# Shaping a nanobody against a Clp protease subunit

The target is the proteolytic subunit of the ATP-dependent Clp protease from Polynucleobacter, or possibly one domain of it.

Target sequence: MRVSGQIDEDLDNKFNELLSIFEKKNCRKISLYLNSYGGQLFYGVKIGETVRKKNIETFMTDNCDSACGYIFIGGIKRNIKKYRTMGFHQTSVDDGRCITKKTSVDLIDRKIIEFGNSYVRMMLGDKSSKKWISYEDMTNCNNMLHVSSSELLKDGIVDNVFD

Starting nanobody (VHH): QVQLQESGGGLVQAGGSLRLSCAASGQTDSIKATGWFRQAPGKEREFVALISSFLNTTYYADSVQGRFTISRDNAETTVYLQMNSLKPEDTAVYYCAAAKWWFADSAEEYDYWGQGTQVTVSS

The predicted pose of the binder on its target:
């Protein structure tokens, strides 16, 4: 099962349609291969939750940055191809503002940050989620931090590095 | 560790309105979504609506879209289902349920259940 492109409502719809086909075939194991530079956090979390509920393994063979990372960590087992990186940046709002814990005074902005952090804690557990969040905090909305596959494995963000 | 108590059920004429309440108590920090399900005699339990703690996002079954509204009080301990333009087909036992998932639209995804409240819509 392959998912690529912008993470939005259309992708969520296509994902669920394809998942329904696999479930009708009674597939014992579903693997999700991701190739995306990101999109909307909401749909990243929504798809990622479904991935976890359905015991799907996730694979990074290409790019998986930003909201794509949220889908990836939903995987019951998380696999990254050797020498690939995951990109992290801070959440932005529709009006172009960059949201951080230090700069956010809007209640909605704080809720977005807290929900993203809560999802990451749910998927990765306490130790690994602190690493994920620290990577996001090292950046801004306009710049991306790329973290290596070996460092992600060390952090417990990925379970396996494959060739 | 979570208890749910429904209230507000009863008998109402078709076209009327009812408001159901679901009060949660116990270790409620783990709840990510609260939903309503219903079961008519001889039918399977069906999804009605949910409210997610993720930006208070709401979802509705097609059969109730535009007629029912799910909401949460300011203290976030009570969830309401406002039911307008009621039809005889809405007659069922209504169940409140709570999940540790933000987007739970099937009964299997819900961890805690109330005892149910009867709603009867007469023609």

The site spans two helical stretches of the target. One carries Phe42 and Val45 beside the charged Lys46, Glu49, Arg52 and Lys53. The other carries Lys111, Ile112, Glu114, Phe115, Ser118, Tyr119, Met122 and Met123. Residues are numbered sequentially along each chain, not by an antibody scheme.

All structures and outcomes here are computed predictions, and none was measured in a binding experiment. Each step alters the parent sequence, meaning the best design so far, and is compared with it. Changes are always in the binder.

## 1. Ser52Arg

The binder's Ser52, in CDR2, has no steady contact with the target. With arginine in its place the modelled interface improves, and this variant becomes the parent sequence.

The arginine only grazes target Phe42, while binder Phe103 gains packing against target Val45. So light a touch hardly explains the gain, which may come from a small shift in how the loops sit.

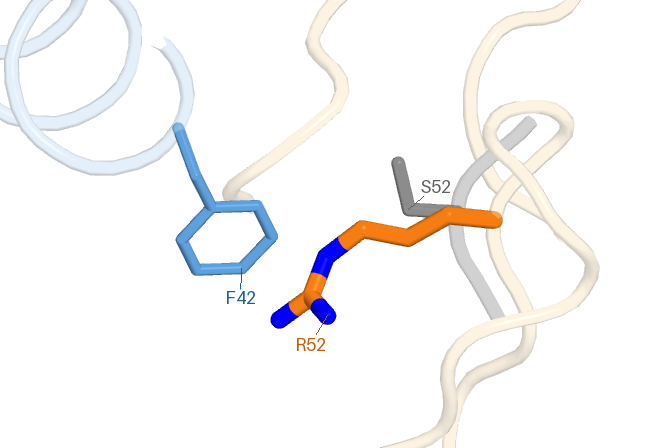
Ser52Arg beside target Phe42, with the old side chain in gray, the new one in orange and the target in blue. Each close-up shows one of several predicted models, with close polar atoms joined by dashes; the discussion ignores those that don't recur across predictions.

## 2. Trp102Ile

Trp102, in CDR3, lies against target Val45, Glu49, Phe115, Ser118 and Tyr119, and its backbone hydrogen-bonds to Glu49. Isoleucine here is predicted to impair binding, so tryptophan stays.

Ile102 keeps the backbone bond but packs only against Phe115. A new contact between binder Lys100 and target Met122 does not make up the difference. The smaller, branched side chain probably cannot span both helices as the broad ring does.

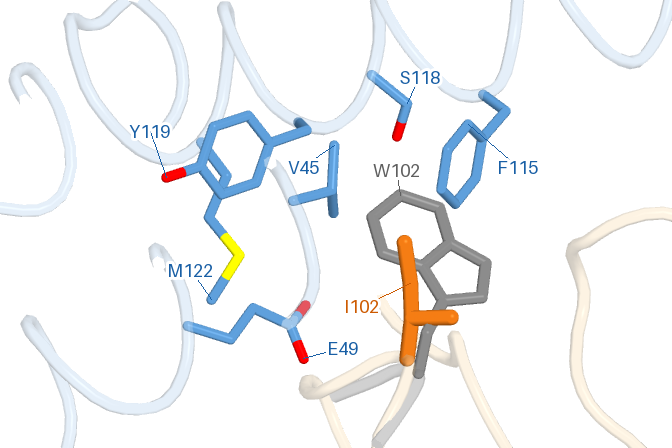
Trp102Ile among target Val45, Glu49, Phe115, Ser118, Tyr119 and Met122.

## 3. Phe103Ile

The next CDR3 residue, Phe103, rests on target Phe42, Val45 and Lys46, with backbone hydrogen bonds to Glu49 and Lys53. The isoleucine variant is far less likely to bind, by the model, and is dropped.

The nanobody can no longer be placed with confidence, so there are no new contacts to interpret. Since isoleucine is also hydrophobic, the position seems to depend on the shape or reach of the ring.

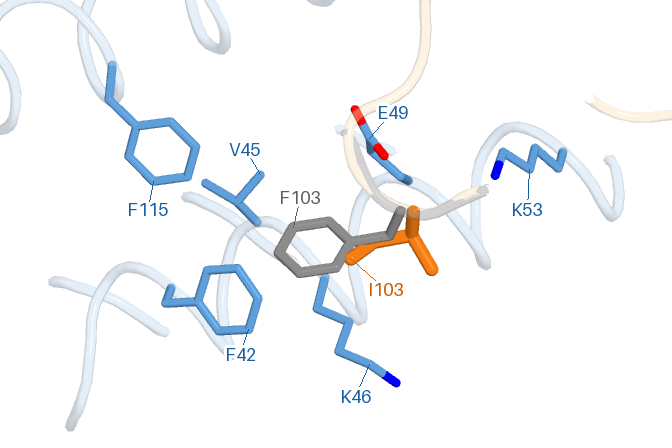
Phe103Ile with target Phe42, Val45, Lys46, Glu49, Lys53 and Phe115.

## 4. Trp102Leu

Leucine replaces Trp102, whose ring reaches from target Val45 and Glu49 across to Phe115, Ser118 and Tyr119. The modelled interface deteriorates sharply, and the parent sequence stands.

Like isoleucine, leucine retains only the backbone bond to Glu49 and packing on Phe115. Binder Lys100 again picks up target Met122, while binder Leu55 loses target Ile108. Moving the branch point evidently does not recover the surface that a flat ring covers.

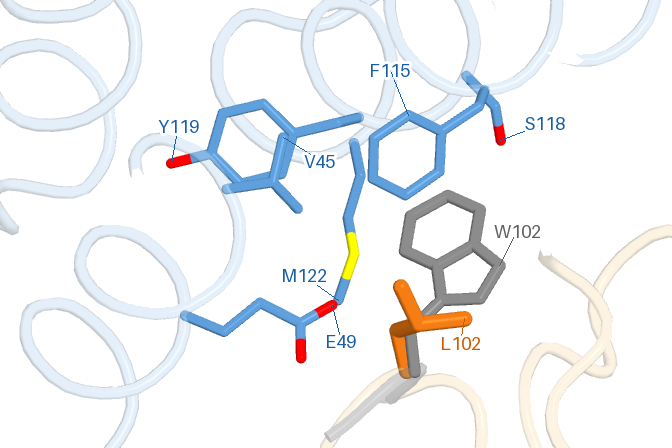
Trp102Leu among target Val45, Glu49, Phe115, Ser118, Tyr119 and Met122.

## 5. Phe54Ile + Trp102Tyr + Ser106Glu

Phe54, in CDR2, touches target Phe42, Ile112 and Phe115. In CDR3, Trp102 bridges the helices and Ser106 makes no lasting contact. Together, the three changes are predicted to impair binding, and none is carried forward.

Ile54 touches only Phe115, and Glu106 stays clear of the target. Tyr102 keeps the backbone bond, packs on target Glu49 and Phe115 and hydrogen-bonds to Ser118, but misses Val45 and Tyr119. Thinner hydrophobic packing is a plausible cause, though the loss cannot be assigned to any one change.

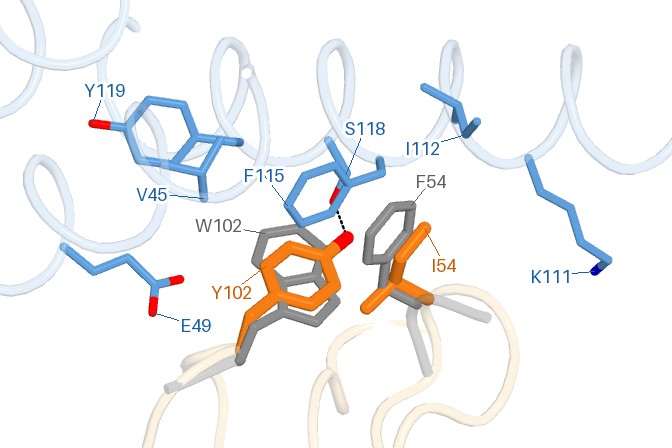
Trp102Tyr and Phe54Ile with target Val45, Glu49, Lys111, Ile112, Phe115, Ser118 and Tyr119.

## 6. Arg52Asp + Phe54Tyr + Phe103Glu

These binder residues all meet target Phe42. Arg52 brushes it, Phe54 also covers target Ile112 and Phe115, and Phe103 also covers target Val45 and Lys46. By the model, the variant is far less likely to bind, and it is discarded.

No reliable binding pose emerges. Glutamate at 103 would put a negative charge against hydrophobic surface and near target Glu49, which is probably costly, but the other changes may contribute too.

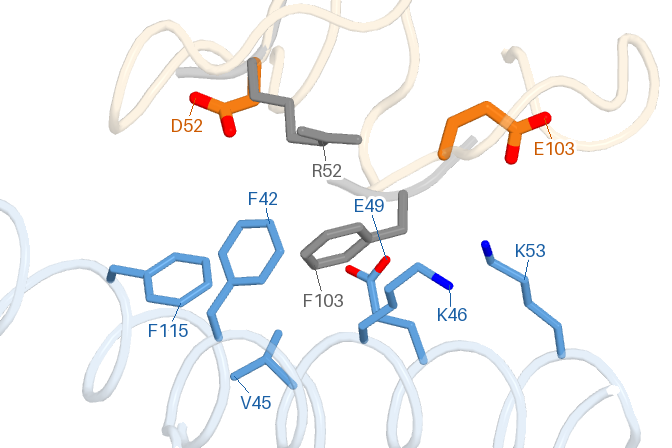
Phe103Glu and Arg52Asp, laid onto the parent's pose, with target Phe42, Val45, Lys46, Glu49, Lys53 and Phe115.

## 7. Leu55Phe + Trp101Tyr + Phe103Asn

Leu55, in CDR2, contacts target Ile108 and Lys111. In CDR3, Trp101 lies on target Glu49, Arg52, Lys53 and Met122, and Phe103 on target Phe42, Val45 and Lys46. The modelled interface deteriorates greatly, leaving the parent sequence in place.

Phe55 packs on target Lys111, Ile112 and Phe115, and Tyr101 keeps the tryptophan's partners. Asn103 holds its backbone bonds and Lys46 but gives up Phe42 and Val45, while binder Trp102 stops packing on Glu49. The missing ring at 103 is a likely suspect, although this step does not isolate it.

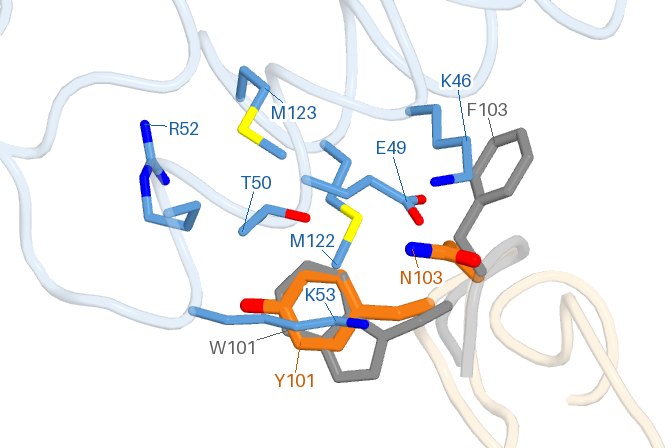
Phe103Asn and Trp101Tyr with target Lys46, Glu49, Thr50, Arg52, Lys53, Met122 and Met123.

## 8. Phe54Asn

A small polar side chain replaces Phe54, which sits against target Phe42, Ile112 and Phe115. Predicted binding is about the same, and the parent sequence keeps phenylalanine.

Asn54 touches only Phe115. However, binder Leu55 leaves target Ile108 and Lys111 and takes up Phe42, Ile112 and Phe115, the patch the ring had covered. The neighbor appears to compensate, which shows why a change should be read along with its surroundings.

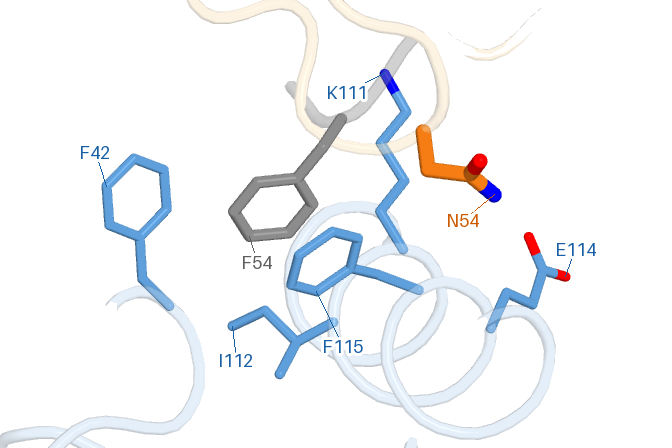
Phe54Asn near target Phe42, Lys111, Ile112, Glu114 and Phe115.

## 9. Lys32Arg + Ala33Gly + Trp102Phe

In CDR1, Lys32 only just reaches target Ser118, and Ala33 has no stable contact. Trp102 covers target Val45, Glu49, Phe115, Ser118 and Tyr119. This combination is predicted to improve binding, and all three changes enter the parent sequence.

Arg32 hydrogen-bonds to the side chain and backbone of Ser118 and packs on target Met122, while Gly33 makes no steady contact. Phe102 keeps the backbone bond and the tryptophan's partners except Val45. Binder Phe103 gains Phe115, and binder Leu55 loses target Ile108. Arginine's long, donor-rich side chain plausibly adds an anchor while the smaller ring preserves most of the packing, but the gain belongs to the set.

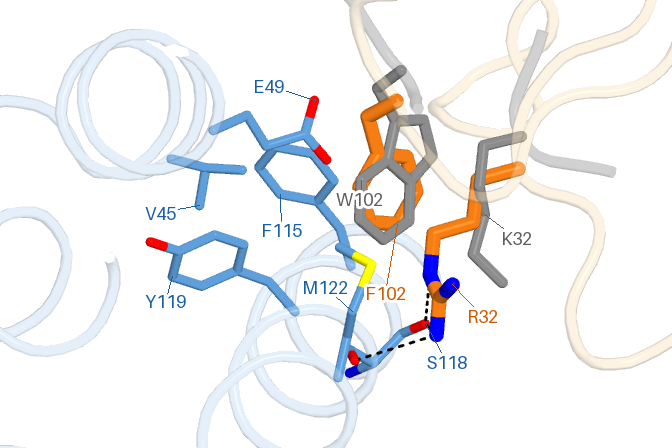
Trp102Phe and Lys32Arg with target Val45, Glu49, Phe115, Ser118, Tyr119 and Met122.

## 10. Phe102Leu

Phe102 presses against target Glu49, Phe115, Ser118 and Tyr119. Leucine makes the nanobody far less likely to bind, by the model, and is not kept.

The prediction settles on no dependable pose, so contacts cannot explain the result. It does agree with step 4 in suggesting that leucine is a poor substitute for a ring here.

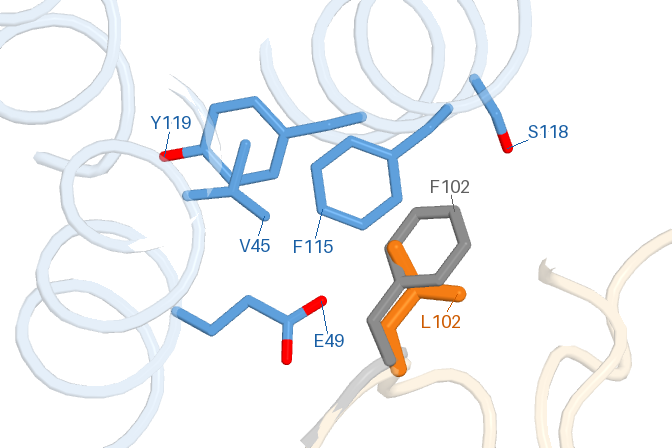
Phe102Leu with target Val45, Glu49, Phe115, Ser118 and Tyr119.

## 11. Phe102Ile

Isoleucine takes the place of the same ring, amid target Glu49, Phe115, Ser118 and Tyr119. The change is predicted to impair binding severely, so Phe102 remains.

Ile102 keeps the backbone bond and packs on Glu49 and Phe115, but falls short of Ser118 and Tyr119. A salt bridge between binder Glu76 and target Lys111 also disappears. Both aliphatic side chains have now fared poorly in two backgrounds, which points to a preference for an aromatic surface.

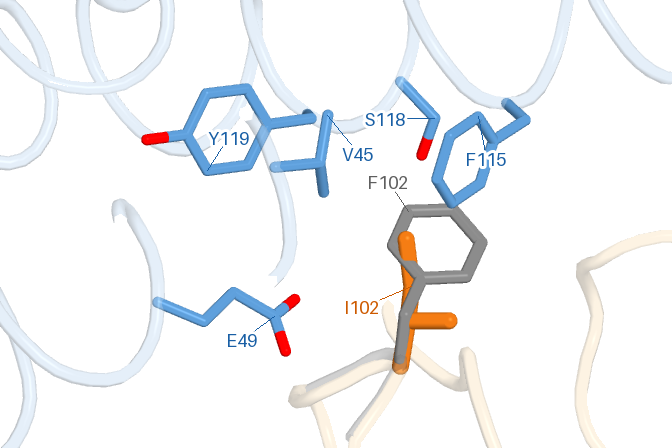
Phe102Ile with target Val45, Glu49, Phe115, Ser118 and Tyr119.

## 12. Phe103Asn

Phe103 now contacts target Phe42, Val45, Lys46 and Phe115, and here asparagine is the only change. The modelled interface deteriorates markedly, and the parent sequence is unchanged.

Asn103 keeps Lys46 and the backbone bonds to target Glu49 and Lys53, and even adds a hydrogen bond to Glu49. It loses the hydrophobic partners, however, and binder Phe102 comes away from target Ser118 and Tyr119. An extra polar bond apparently cannot replace the ring's packing, which may also help seat its neighbor.

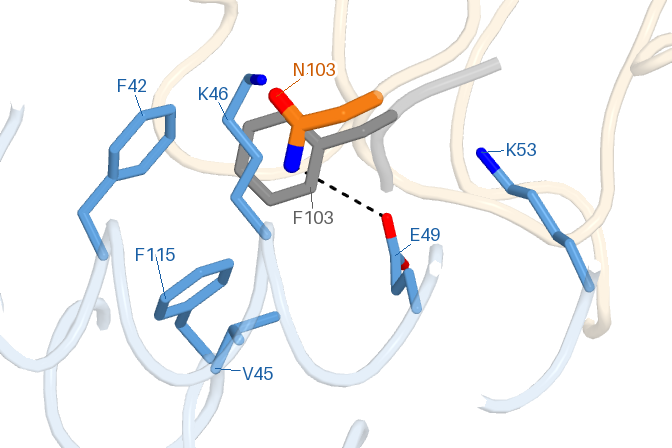
Phe103Asn with target Phe42, Val45, Lys46, Glu49, Lys53 and Phe115.

## 13. Phe54Ile

Phe54 still lies on target Phe42, Ile112 and Phe115. With isoleucine there, the nanobody is more likely to bind, by the model, and the change joins the parent sequence.

Ile54 packs on target Lys111, Glu114 and Phe115, while binder Leu55 gains Ile112 and Phe115. The pair may fit this helix more closely, enough to outweigh losing the binder's Glu76 salt bridge and the packing of its Phe102 on target Glu49 and Tyr119. The same change belonged to an unfavorable set in step 5, so a combined result is a poor guide to each member.

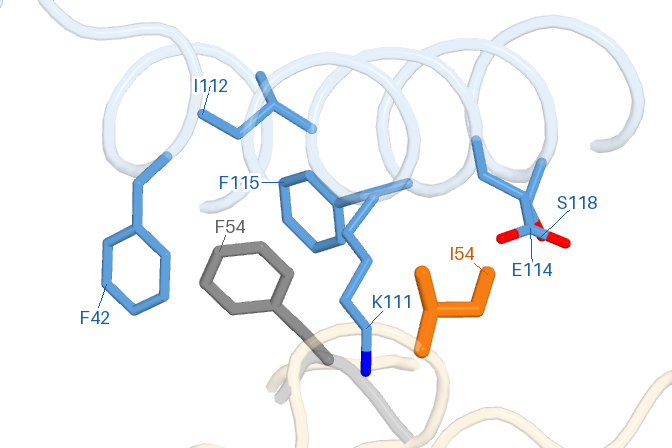
Phe54Ile near target Phe42, Lys111, Ile112, Glu114, Phe115 and Ser118.

## 14. Arg32Gln

Arg32 hydrogen-bonds to target Ser118 and leans on Met122. Glutamine is predicted to impair binding greatly, and arginine is retained.

Gln32 merely skims Ser118. Binder Ile54 loses target Lys111 and Glu114, and binder Leu55 loses target Ile112, although the Glu76 salt bridge and Phe102's packing on target Glu49 return. Neither glutamine nor the original lysine engages Ser118 firmly, suggesting that arginine's reach and guanidinium group matter more than polarity or charge alone.

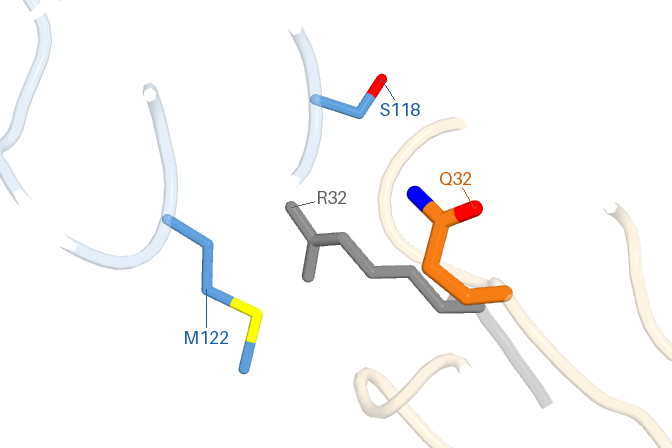
Arg32Gln beside target Ser118 and Met122.

## 15. Ile54Trp

Tryptophan replaces Ile54, which touches target Lys111, Glu114 and Phe115. The modelled interface deteriorates steeply, so isoleucine stays.

Trp54 occupies target Phe42, Ile112 and Phe115, as phenylalanine did. Binder Leu55 loses Phe115, while binder Phe102 regains packing on target Glu49 and Tyr119. The contacts alone do not explain so large a loss. Bulk may crowd Leu55, which reached Phe115 when asparagine or isoleucine was introduced alone at 54.

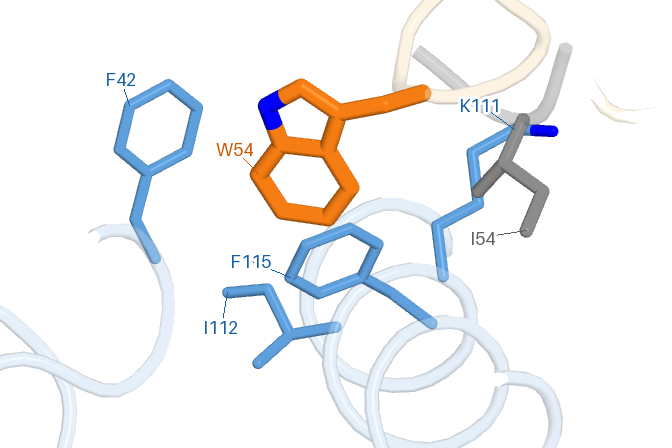
Ile54Trp, with the old binder laid onto the new pose, near target Phe42, Lys111, Ile112 and Phe115.

## The resulting design

The best design is that of step 13, carrying Lys32Arg + Ala33Gly + Ser52Arg + Phe54Ile + Trp102Phe. By the model, it is far more likely to bind than the starting nanobody, and its interface is predicted with confidence.

Final sequence: QVQLQESGGGLVQAGGSLRLSCAASGQTDSIRGTGWFRQAPGKEREFVALIRSILNTTYYADSVQGRFTISRDNAETTVYLQMNSLKPEDTAVYYCAAAKWFFADSAEEYDYWGQGTQVTVSS

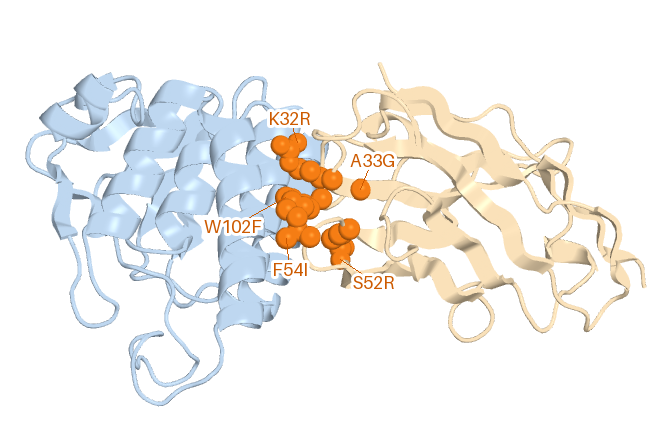
The final complex, with the target in pale blue, the binder in pale orange and side chains that differ from the start as orange spheres.

## What this target wants from a binder

The predictions favor adjacent aromatic rings in CDR3. Binder Phe103 covers target Phe42, Val45, Lys46 and Phe115, and binder Phe102 meets target Phe115 and Ser118, with tryptophan also workable at 102. Backbone hydrogen bonds tie this segment to target Glu49 and Lys53. Around it, binder Trp101 lies on target Glu49, Arg52, Lys53 and Met122, binder Lys100 touches Met122, and binder Glu109 forms a salt bridge with Lys53, though none of these is tested alone.

Outside CDR3, the predictions favor arginine at binder position 32, to engage target Ser118 and Met122, and a medium-sized hydrophobic residue at 54 that shares the surface around target Phe115 with binder Leu55. Arginine is preferred to serine at binder position 52, for reasons the contacts leave unclear.

The model disfavors leucine or isoleucine at 102, loss of the ring at 103, glutamine at 32 and tryptophan at 54. Above all, it argues against trading aromatic packing in CDR3 for a smaller side chain, even one that keeps the backbone bonds or adds a hydrogen bond of its own.